# Nanobody substitutions against a ChrB N-terminal domain-containing protein

The target is a ChrB N-terminal domain-containing protein from Actinomycetes.

Target sequence: MWRELRRAGATLLGQGVWAVPDAPVFADGIARTEELAERGDGEVTVLAASGRNESDAARLEALFTAERSEEWAEFISDCANFDAEIDKEIRIAKFTIAELEEEEHSLERLRRWHRELTARDVFGAPEVTEANQQLKHCIERLAGYTERVFTALHQL

Starting nanobody, numbered sequentially along the chain: QVQLQESGGGLVQPGSSLRLSCAASGFDFDDNVMAWVRQAPGKGPEWVSSIDGNGSRSWYATSVKGRFSISRDNPSKTLYLQMNSLRPEDSAVYYCAKKAVSGRGGDYDYRGQGTQVTVSS

A model of the two together, with the target as the first chain:
Amino acid sequence: MWRELRRAGATLLGQGVWAVPDAPVFADGIARTEELAERGDGEVTVLAASGRNESDAARLEALFTAERSEEWAEFISDCANFDAEIDKEIRIAKFTIAELEEEEHSLERLRRWHRELTARDVFGAPEVTEANQQLKHCIERLAGYTERVFTALHQL
Amino acid sequence: QVQLQESGGGLVQPGSSLRLSCAASGFDFDDNVMAWVRQAPGKGPEWVSSIDGNGSRSWYATSVKGRFSISRDNPSKTLYLQMNSLRPEDSAVYYCAKKAVSGRGGDYDYRGQGTQVTVSS
């Protein structure tokens, strides 16, 4: 049960108490948790709640957003890894269709991950601007690598 | 084949420091983003920090930013994690990891056997 809450992006507030923003992107995770409880994997009570004041609401939002910031930082480091892979392939002149397809699959995984993080980041973590710039950079790097691959193949 | 071996863990008191090391072989260490990942009992893996191939950029989980410092020595193919101001929450097995194609955060191609860090009074 707690694994489903964690997958959904819920924040642990204390023993057995989890919070998630009231937004559609989290609805499936809540529904899956309720389904597990109905099948006898424990019990769950879902409450609609808000901070008693702006300070309490802001504290909960900050806790949630800090977890998103951590996920964005990891994403940015993976973009750096993709960029380094492209640099290596160019440096060793590995211009093959097979390698291009591998790099295309790698970029598609980064794009999918970016979409998932964007959907969960309902309050807007500060890292999102850099994450967007790094993904754009990766797309441009792949486009440049693609051109080199076809140029190399044309010269044969 | 990729080999990673972590060391430097131990039992320490809160507020102490430890320096973890990871010896790497079997791949082009200098061209890879390297990471530290930790896992506490009964919890999933948690990304701690990453560093790019030439060491010019590093990234940290919010829970460790300002307390931990990742570094690398490419001539000796060694990754480090300097851990300061240790807290009981930092108790975990720490793994050195080579970054992989990731469809979900925390997925890595390779990691070592890990080194135990226990922070308790």

Every structure and outcome here comes from computer prediction, not from laboratory measurement.

## Round 1: S102D

Problem: Binder S102, in CDR3, only grazes target R109. What happens when S102D puts a negative charge there?

Solution: Predicted affinity falls sharply, and the starting design stays. The variant cannot be placed reliably on the target, so there are no contacts to explain the drop.

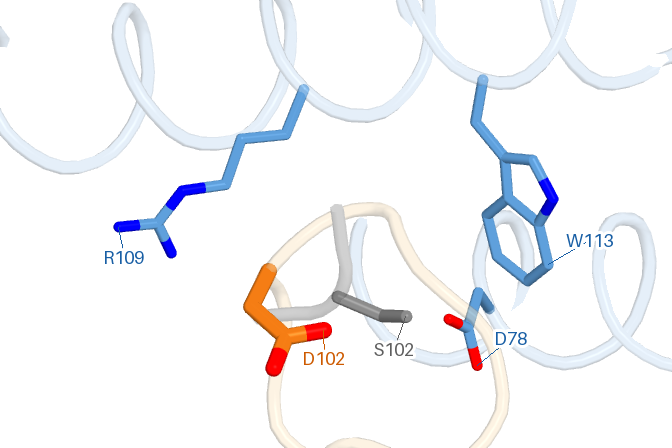
S102D is shown with target D78, R109 and W113, with the old side chain in gray, the new one in orange and target residues in blue. These views use one predicted model apiece and draw its polar contacts as dashes; the text follows the consensus of the predictions, so the two can differ.

## Round 2: G103W

Problem: Binder G103, also in CDR3, lightly brushes target R109 and W113. How does the large aromatic ring of G103W fare?

Solution: The variant ranks lower than the start and is set aside. Its position on the target is uncertain, so we can only suppose that the loop lacks room for tryptophan or needs glycine's flexibility.

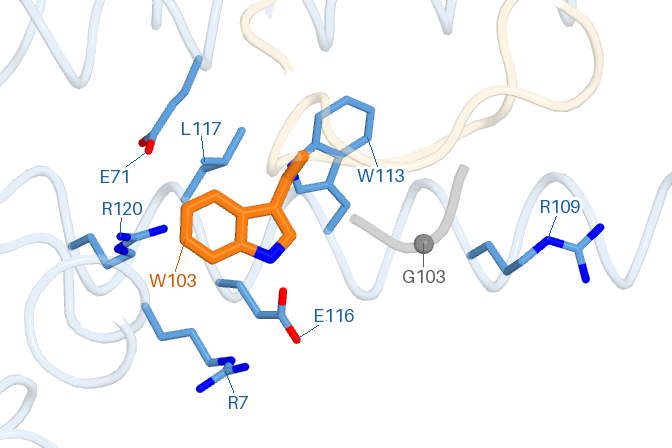
The G103W variant is laid onto the earlier design's pose, with target residues including R109, W113 and E116.

## Round 3: S102G

Problem: S102G removes the CDR3 serine side chain that skims target R109. Which way does the prediction move?

Solution: Predicted affinity rises, making this the best design so far. G102 forms a backbone hydrogen bond with target D78. Next door, binder V101 gains packing against target N81 and L110, plus a backbone hydrogen bond to target R109. Glycine allows backbone shapes that other residues resist, and it probably lets the loop settle closer to the target's helices.

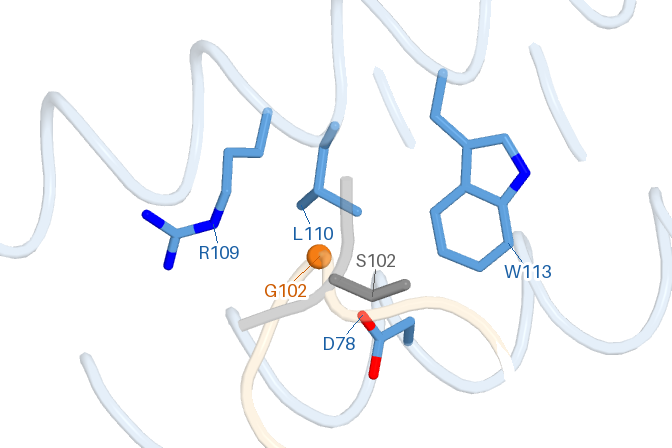
S102G is shown with target D78, R109, L110 and W113.

## Round 4: N32D

Problem: Binder N32, in CDR1, makes only marginal contact with target E85. What follows when N32D turns its amide into an acid?

Solution: The substitution is predicted to stabilize the complex, and it joins S102G in the best design so far. D32 forms a salt bridge with target K88, although it also sits near the negative target E85. The attraction apparently outweighs the repulsion.

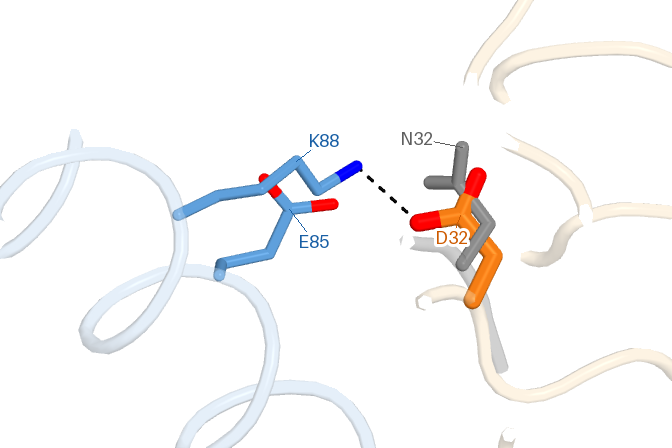
N32D appears beside target E85 and K88.

## Round 5: K98R

Problem: Binder K98, in CDR3, forms a salt bridge with target E85. K98R keeps the charge but changes the group that carries it, so what should we expect?

Solution: The variant ranks far lower, and lysine stays. R98 finds no stable partner on the target, although binder K99 gains a salt bridge with target D78. Arginine's broad, flat tip may not fit where lysine's compact amine does.

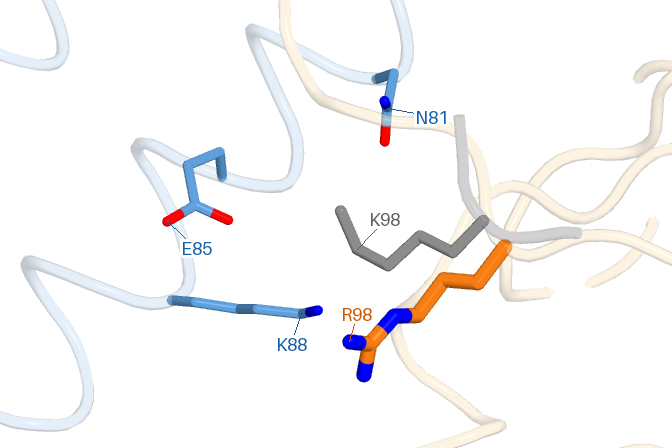
K98R is drawn with target N81, E85 and K88.

## Round 6: K99G

Problem: In CDR3, binder K99 lies against target E74, forms a salt bridge with it, and makes a backbone hydrogen bond to target N81. What does removing the side chain with K99G do?

Solution: It is predicted to destabilize the complex greatly and is dropped. G99 retains only a faint contact with target N81, while binder S50 gains a hydrogen bond to target S77. The likely cost is losing both the charge pair and the backbone bond.

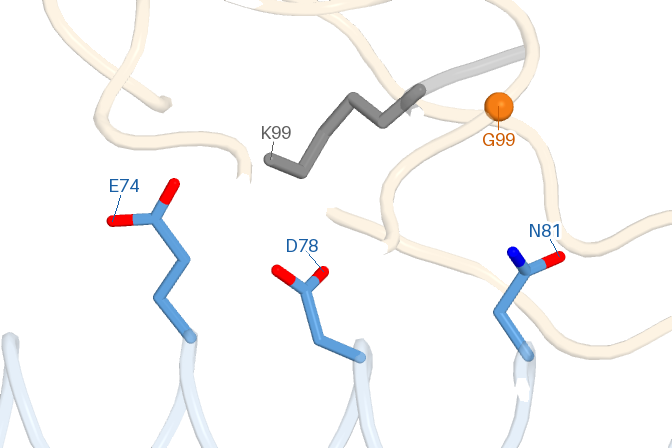
K99G is shown with target E74, D78 and N81.

## Round 7: G102D

Problem: Binder G102 hydrogen-bonds through its backbone to target D78. How does G102D, placing an acid at this CDR3 position, compare with the best design so far?

Solution: Predicted affinity falls steeply, so glycine is retained. D102 rests against target R109 and forms a salt bridge with it, and binder K99 and Y108 gain contacts too. However, the bond from position 102 to target D78 disappears, binder K98 loses target E85, and binder K99 loses its backbone bond to target N81. The new salt bridge seems to come at the price of rearranging the loop.

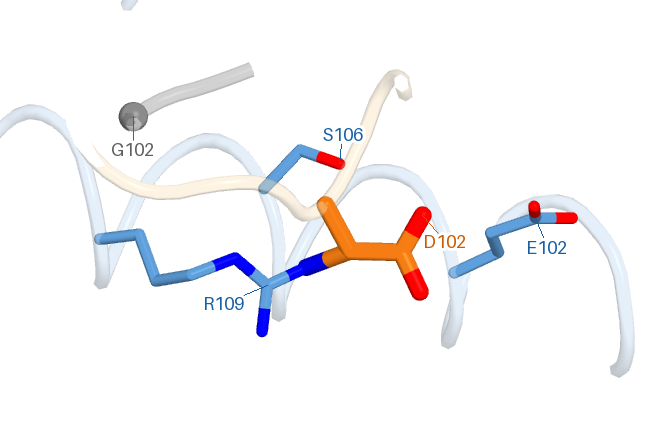
G102D is shown with target E102, S106 and R109, with the old binder laid onto the new pose.

## Round 8: K98H

Problem: K98H puts a shorter, ring-shaped side chain in place of the CDR3 lysine that pairs with target E85. Where does this variant rank?

Solution: It ranks far lower and is not kept. H98 holds no lasting contact, and farther along the loop, binder V101 and R104 lose their packing against target L110 and W113, respectively. Histidine is mostly neutral and probably lacks both the charge and the reach to replace lysine.

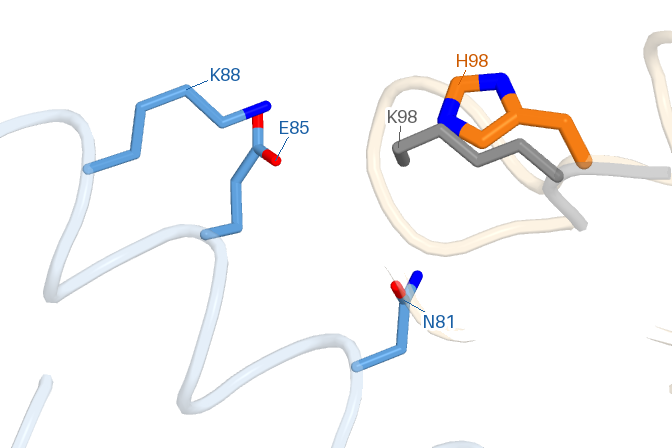
K98H appears with target N81, E85 and K88.

## Round 9: G102N

Problem: G102N adds a neutral, polar side chain to the CDR3 glycine whose backbone bonds to target D78. What is the effect?

Solution: A large fall in predicted affinity leaves glycine in place. N102 merely skims target E102, S106 and R109. Binder V101 comes away from target N81 and F82, and binder K98 loses its salt bridge with target E85. This suggests that the difficulty is having a side chain here, charged or not.

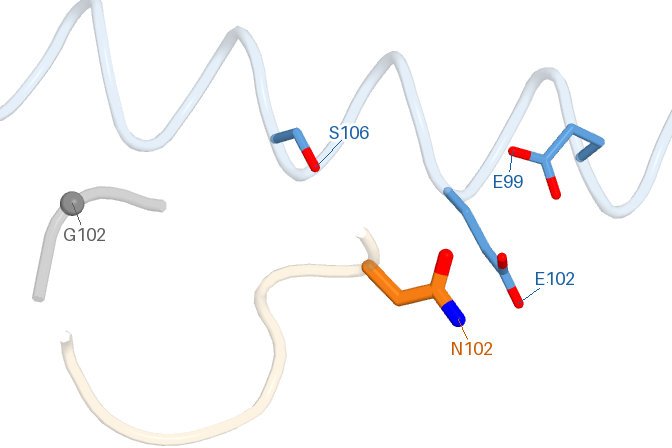
G102N is drawn with target E99, E102 and S106, with the old binder superimposed on the new pose.

## Round 10: K99A

Problem: Binder K99 engages target E74 with its side chain and target N81 with its backbone. What happens when K99A trims this CDR3 side chain to a methyl group?

Solution: Predicted affinity falls, and lysine remains. A99 preserves the backbone bond to target N81 but cannot pair with target E74, and binder K98 loses its bridge to target E85. The surviving backbone bond may explain why alanine costs less than glycine.

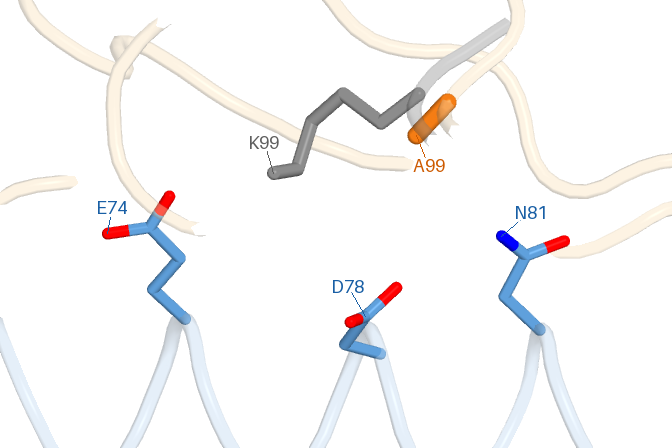
K99A is shown with target E74, D78 and N81.

## Round 11: N54S

Problem: Binder N54, in CDR2, has no consistent contact with the target. What does the smaller polar side chain of N54S bring?

Solution: Predicted affinity is essentially unchanged, and the best design so far keeps N54. Serine does not engage the target either, which probably explains the indifference.

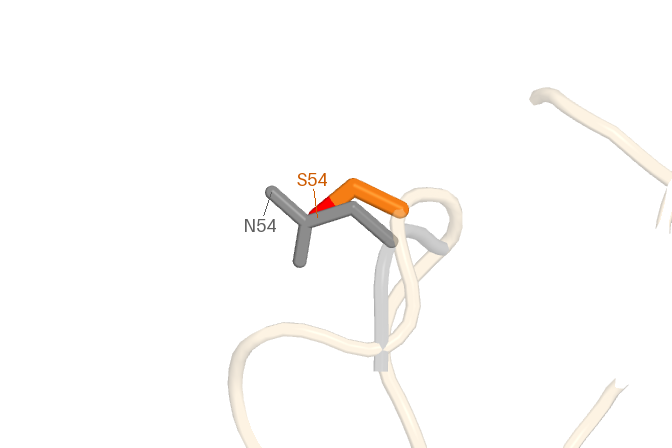
N54S is shown with no target residue near enough to draw.

## Round 12: D28N

Problem: Binder D28, in CDR1, forms a salt bridge with target R91. How does the complex respond when D28N removes the charge?

Solution: The variant ranks about level and is not carried forward. N28 makes no persistent contact, and binder K43 now lies near target R6, another positive charge. The lost bridge appears to matter little, perhaps because binder D31 can also pair with target R91.

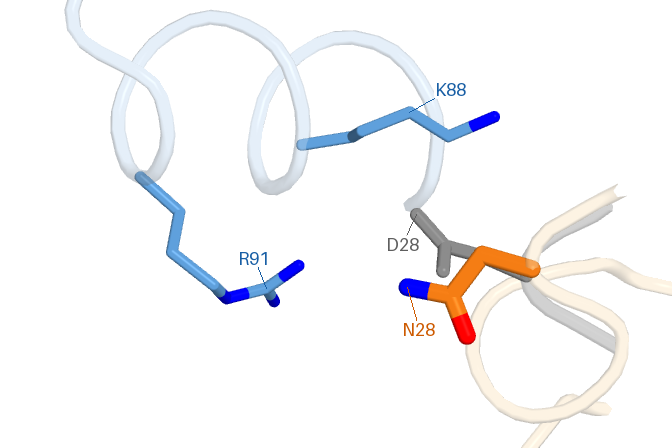
D28N appears with target K88 and R91.

## Round 13: G53T

Problem: Binder G53, in CDR2, has no regular partner on the target. What comes of adding a small, branched side chain with G53T?

Solution: The variant ranks higher, so G53T joins S102G and N32D in the best design so far. T53 just reaches target A84. It may fill a little space or steady CDR2, but so light a contact does not fully explain the gain.

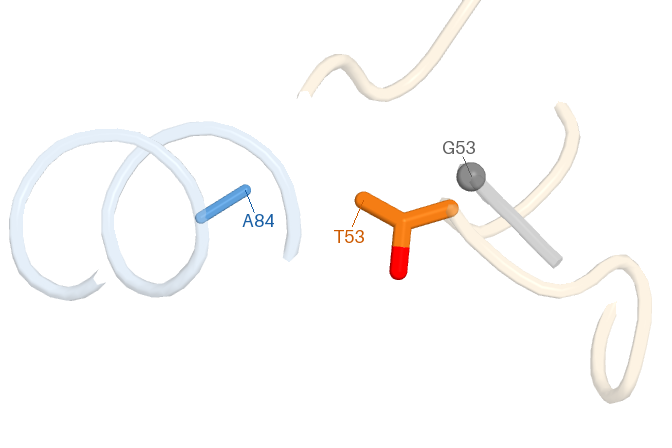
G53T is shown beside target A84.

## Round 14: G102R

Problem: G102R puts a long, positive side chain on the CDR3 glycine that bonds to target D78. How does it fare?

Solution: It is predicted to destabilize the complex severely and is discarded. R102 only brushes target R109. Binder K98 loses a hydrogen bond to target N81, and binder D28 loses its bridge to target R91. Serine, aspartate, asparagine and arginine all trail glycine here, which points to a need for its small size or backbone freedom.

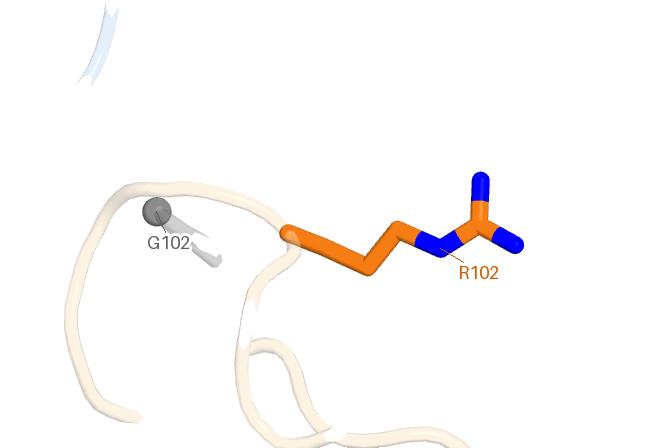
G102R is shown with the old binder laid onto the new pose and no target residue near enough to draw.

## Round 15: K98R

Problem: With T53 in the binder, K98 in CDR3 both hydrogen-bonds to target N81 and pairs with target E85. What does K98R do in this setting?

Solution: Predicted affinity again falls sharply, and K98 stays. R98 holds neither partner, and binder D28 loses target R91, although binder K99 gains a bridge to target D78. The same result in two backgrounds strengthens the inference that shape matters here alongside charge.

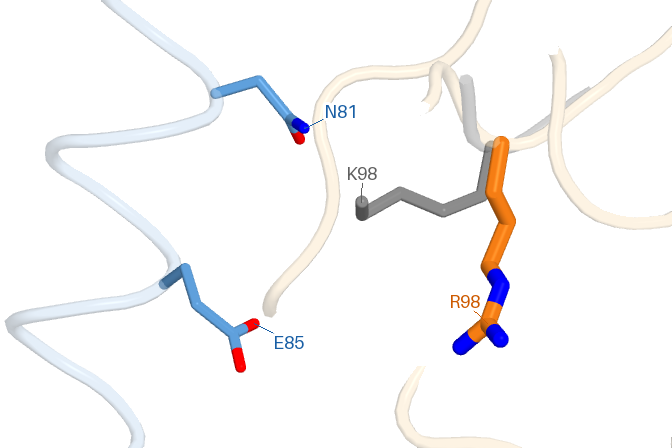
K98R is drawn with target N81 and E85.

## Round 16: R104E

Problem: Binder R104, in CDR3, lies against target W113 and forms a salt bridge with target E116, while sitting near the positive target R112. What does reversing its charge with R104E do?

Solution: The variant ranks lower, so arginine is kept. E104 makes only glancing contact with target R109, and the binder shifts on the target. Binder D28 switches from target R91 to target K88, which binder D32 loses. Arginine's packing and salt bridge seem worth more than relief from the nearby positive charge.

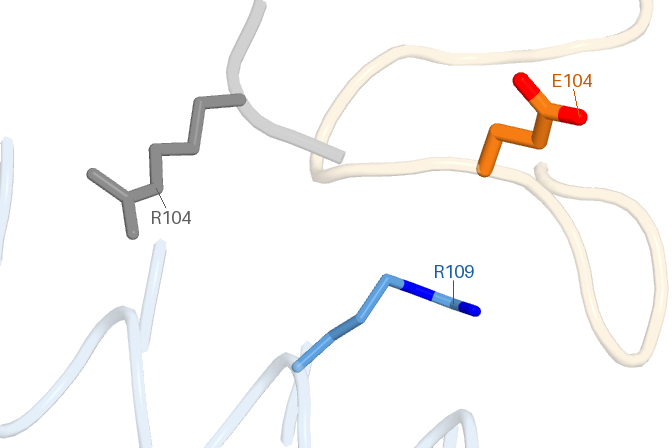
R104E is shown with target R109, with the old binder overlaid on the new pose.

## Round 17: V33I

Problem: Binder V33, in CDR1, nestles against target A80 and N81. What difference does the extra carbon of V33I make?

Solution: Predicted affinity falls a long way, and valine stays. I33 touches the same target residues, but binder D28, D32 and K98 lose their bonds to target R91, K88 and N81, respectively. The added bulk may wedge the surfaces apart enough to break these polar links.

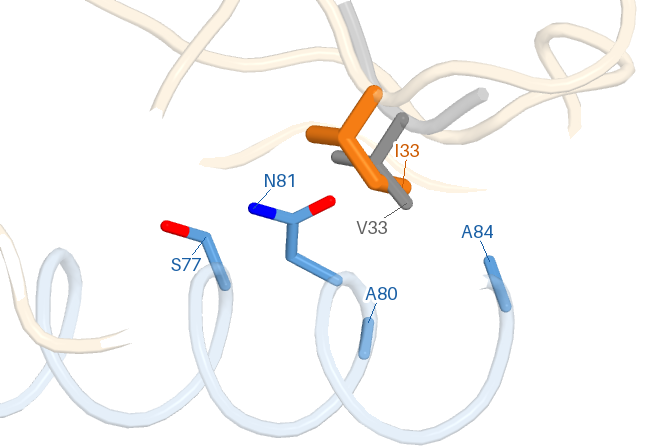
V33I appears with target S77, A80, N81 and A84.

## The final design and what this target wants

The best design overall carries N32D, G53T and S102G. It ranks far higher than the start, and its interface is predicted with confidence.

Final sequence: QVQLQESGGGLVQPGSSLRLSCAASGFDFDDDVMAWVRQAPGKGPEWVSSIDTNGSRSWYATSVKGRFSISRDNPSKTLYLQMNSLRPEDSAVYYCAKKAVGGRGGDYDYRGQGTQVTVSS

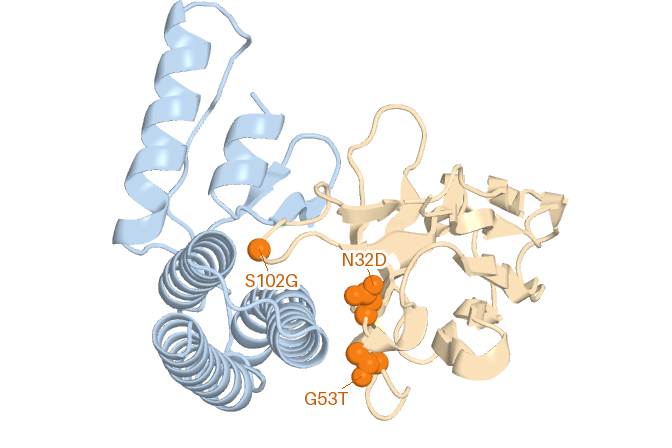
The whole final complex is shown with the target in pale blue, the binder in pale orange and the side chains that differ from the start as orange spheres.

The predictions favor a CDR3 that fits closely against the target's helices. Lysines at binder positions 98 and 99 pair with target E85 and E74, and both bond to target N81. Glycine at 102 bonds to target D78 and appears to help binder V101 pack among target N81, F82, S106 and L110. Arginine at 104 meets target W113 and E116.

In CDR1, they favor an acid at 32 facing target K88 and a compact valine at 33 against target A80 and N81, while the charge at 28 seems dispensable. In CDR2, threonine is preferred to glycine at 53, and 54 accepts asparagine or serine. Binder W47 and W59 add aromatic packing along the target helix from A73 to A80, and binder R57 pairs with target E130, though no round tests these three.

The predictions disfavor side chains at binder position 102, added bulk at 33 or 103, charge reversal at 104, and replacement of either CDR3 lysine, even by arginine at 98.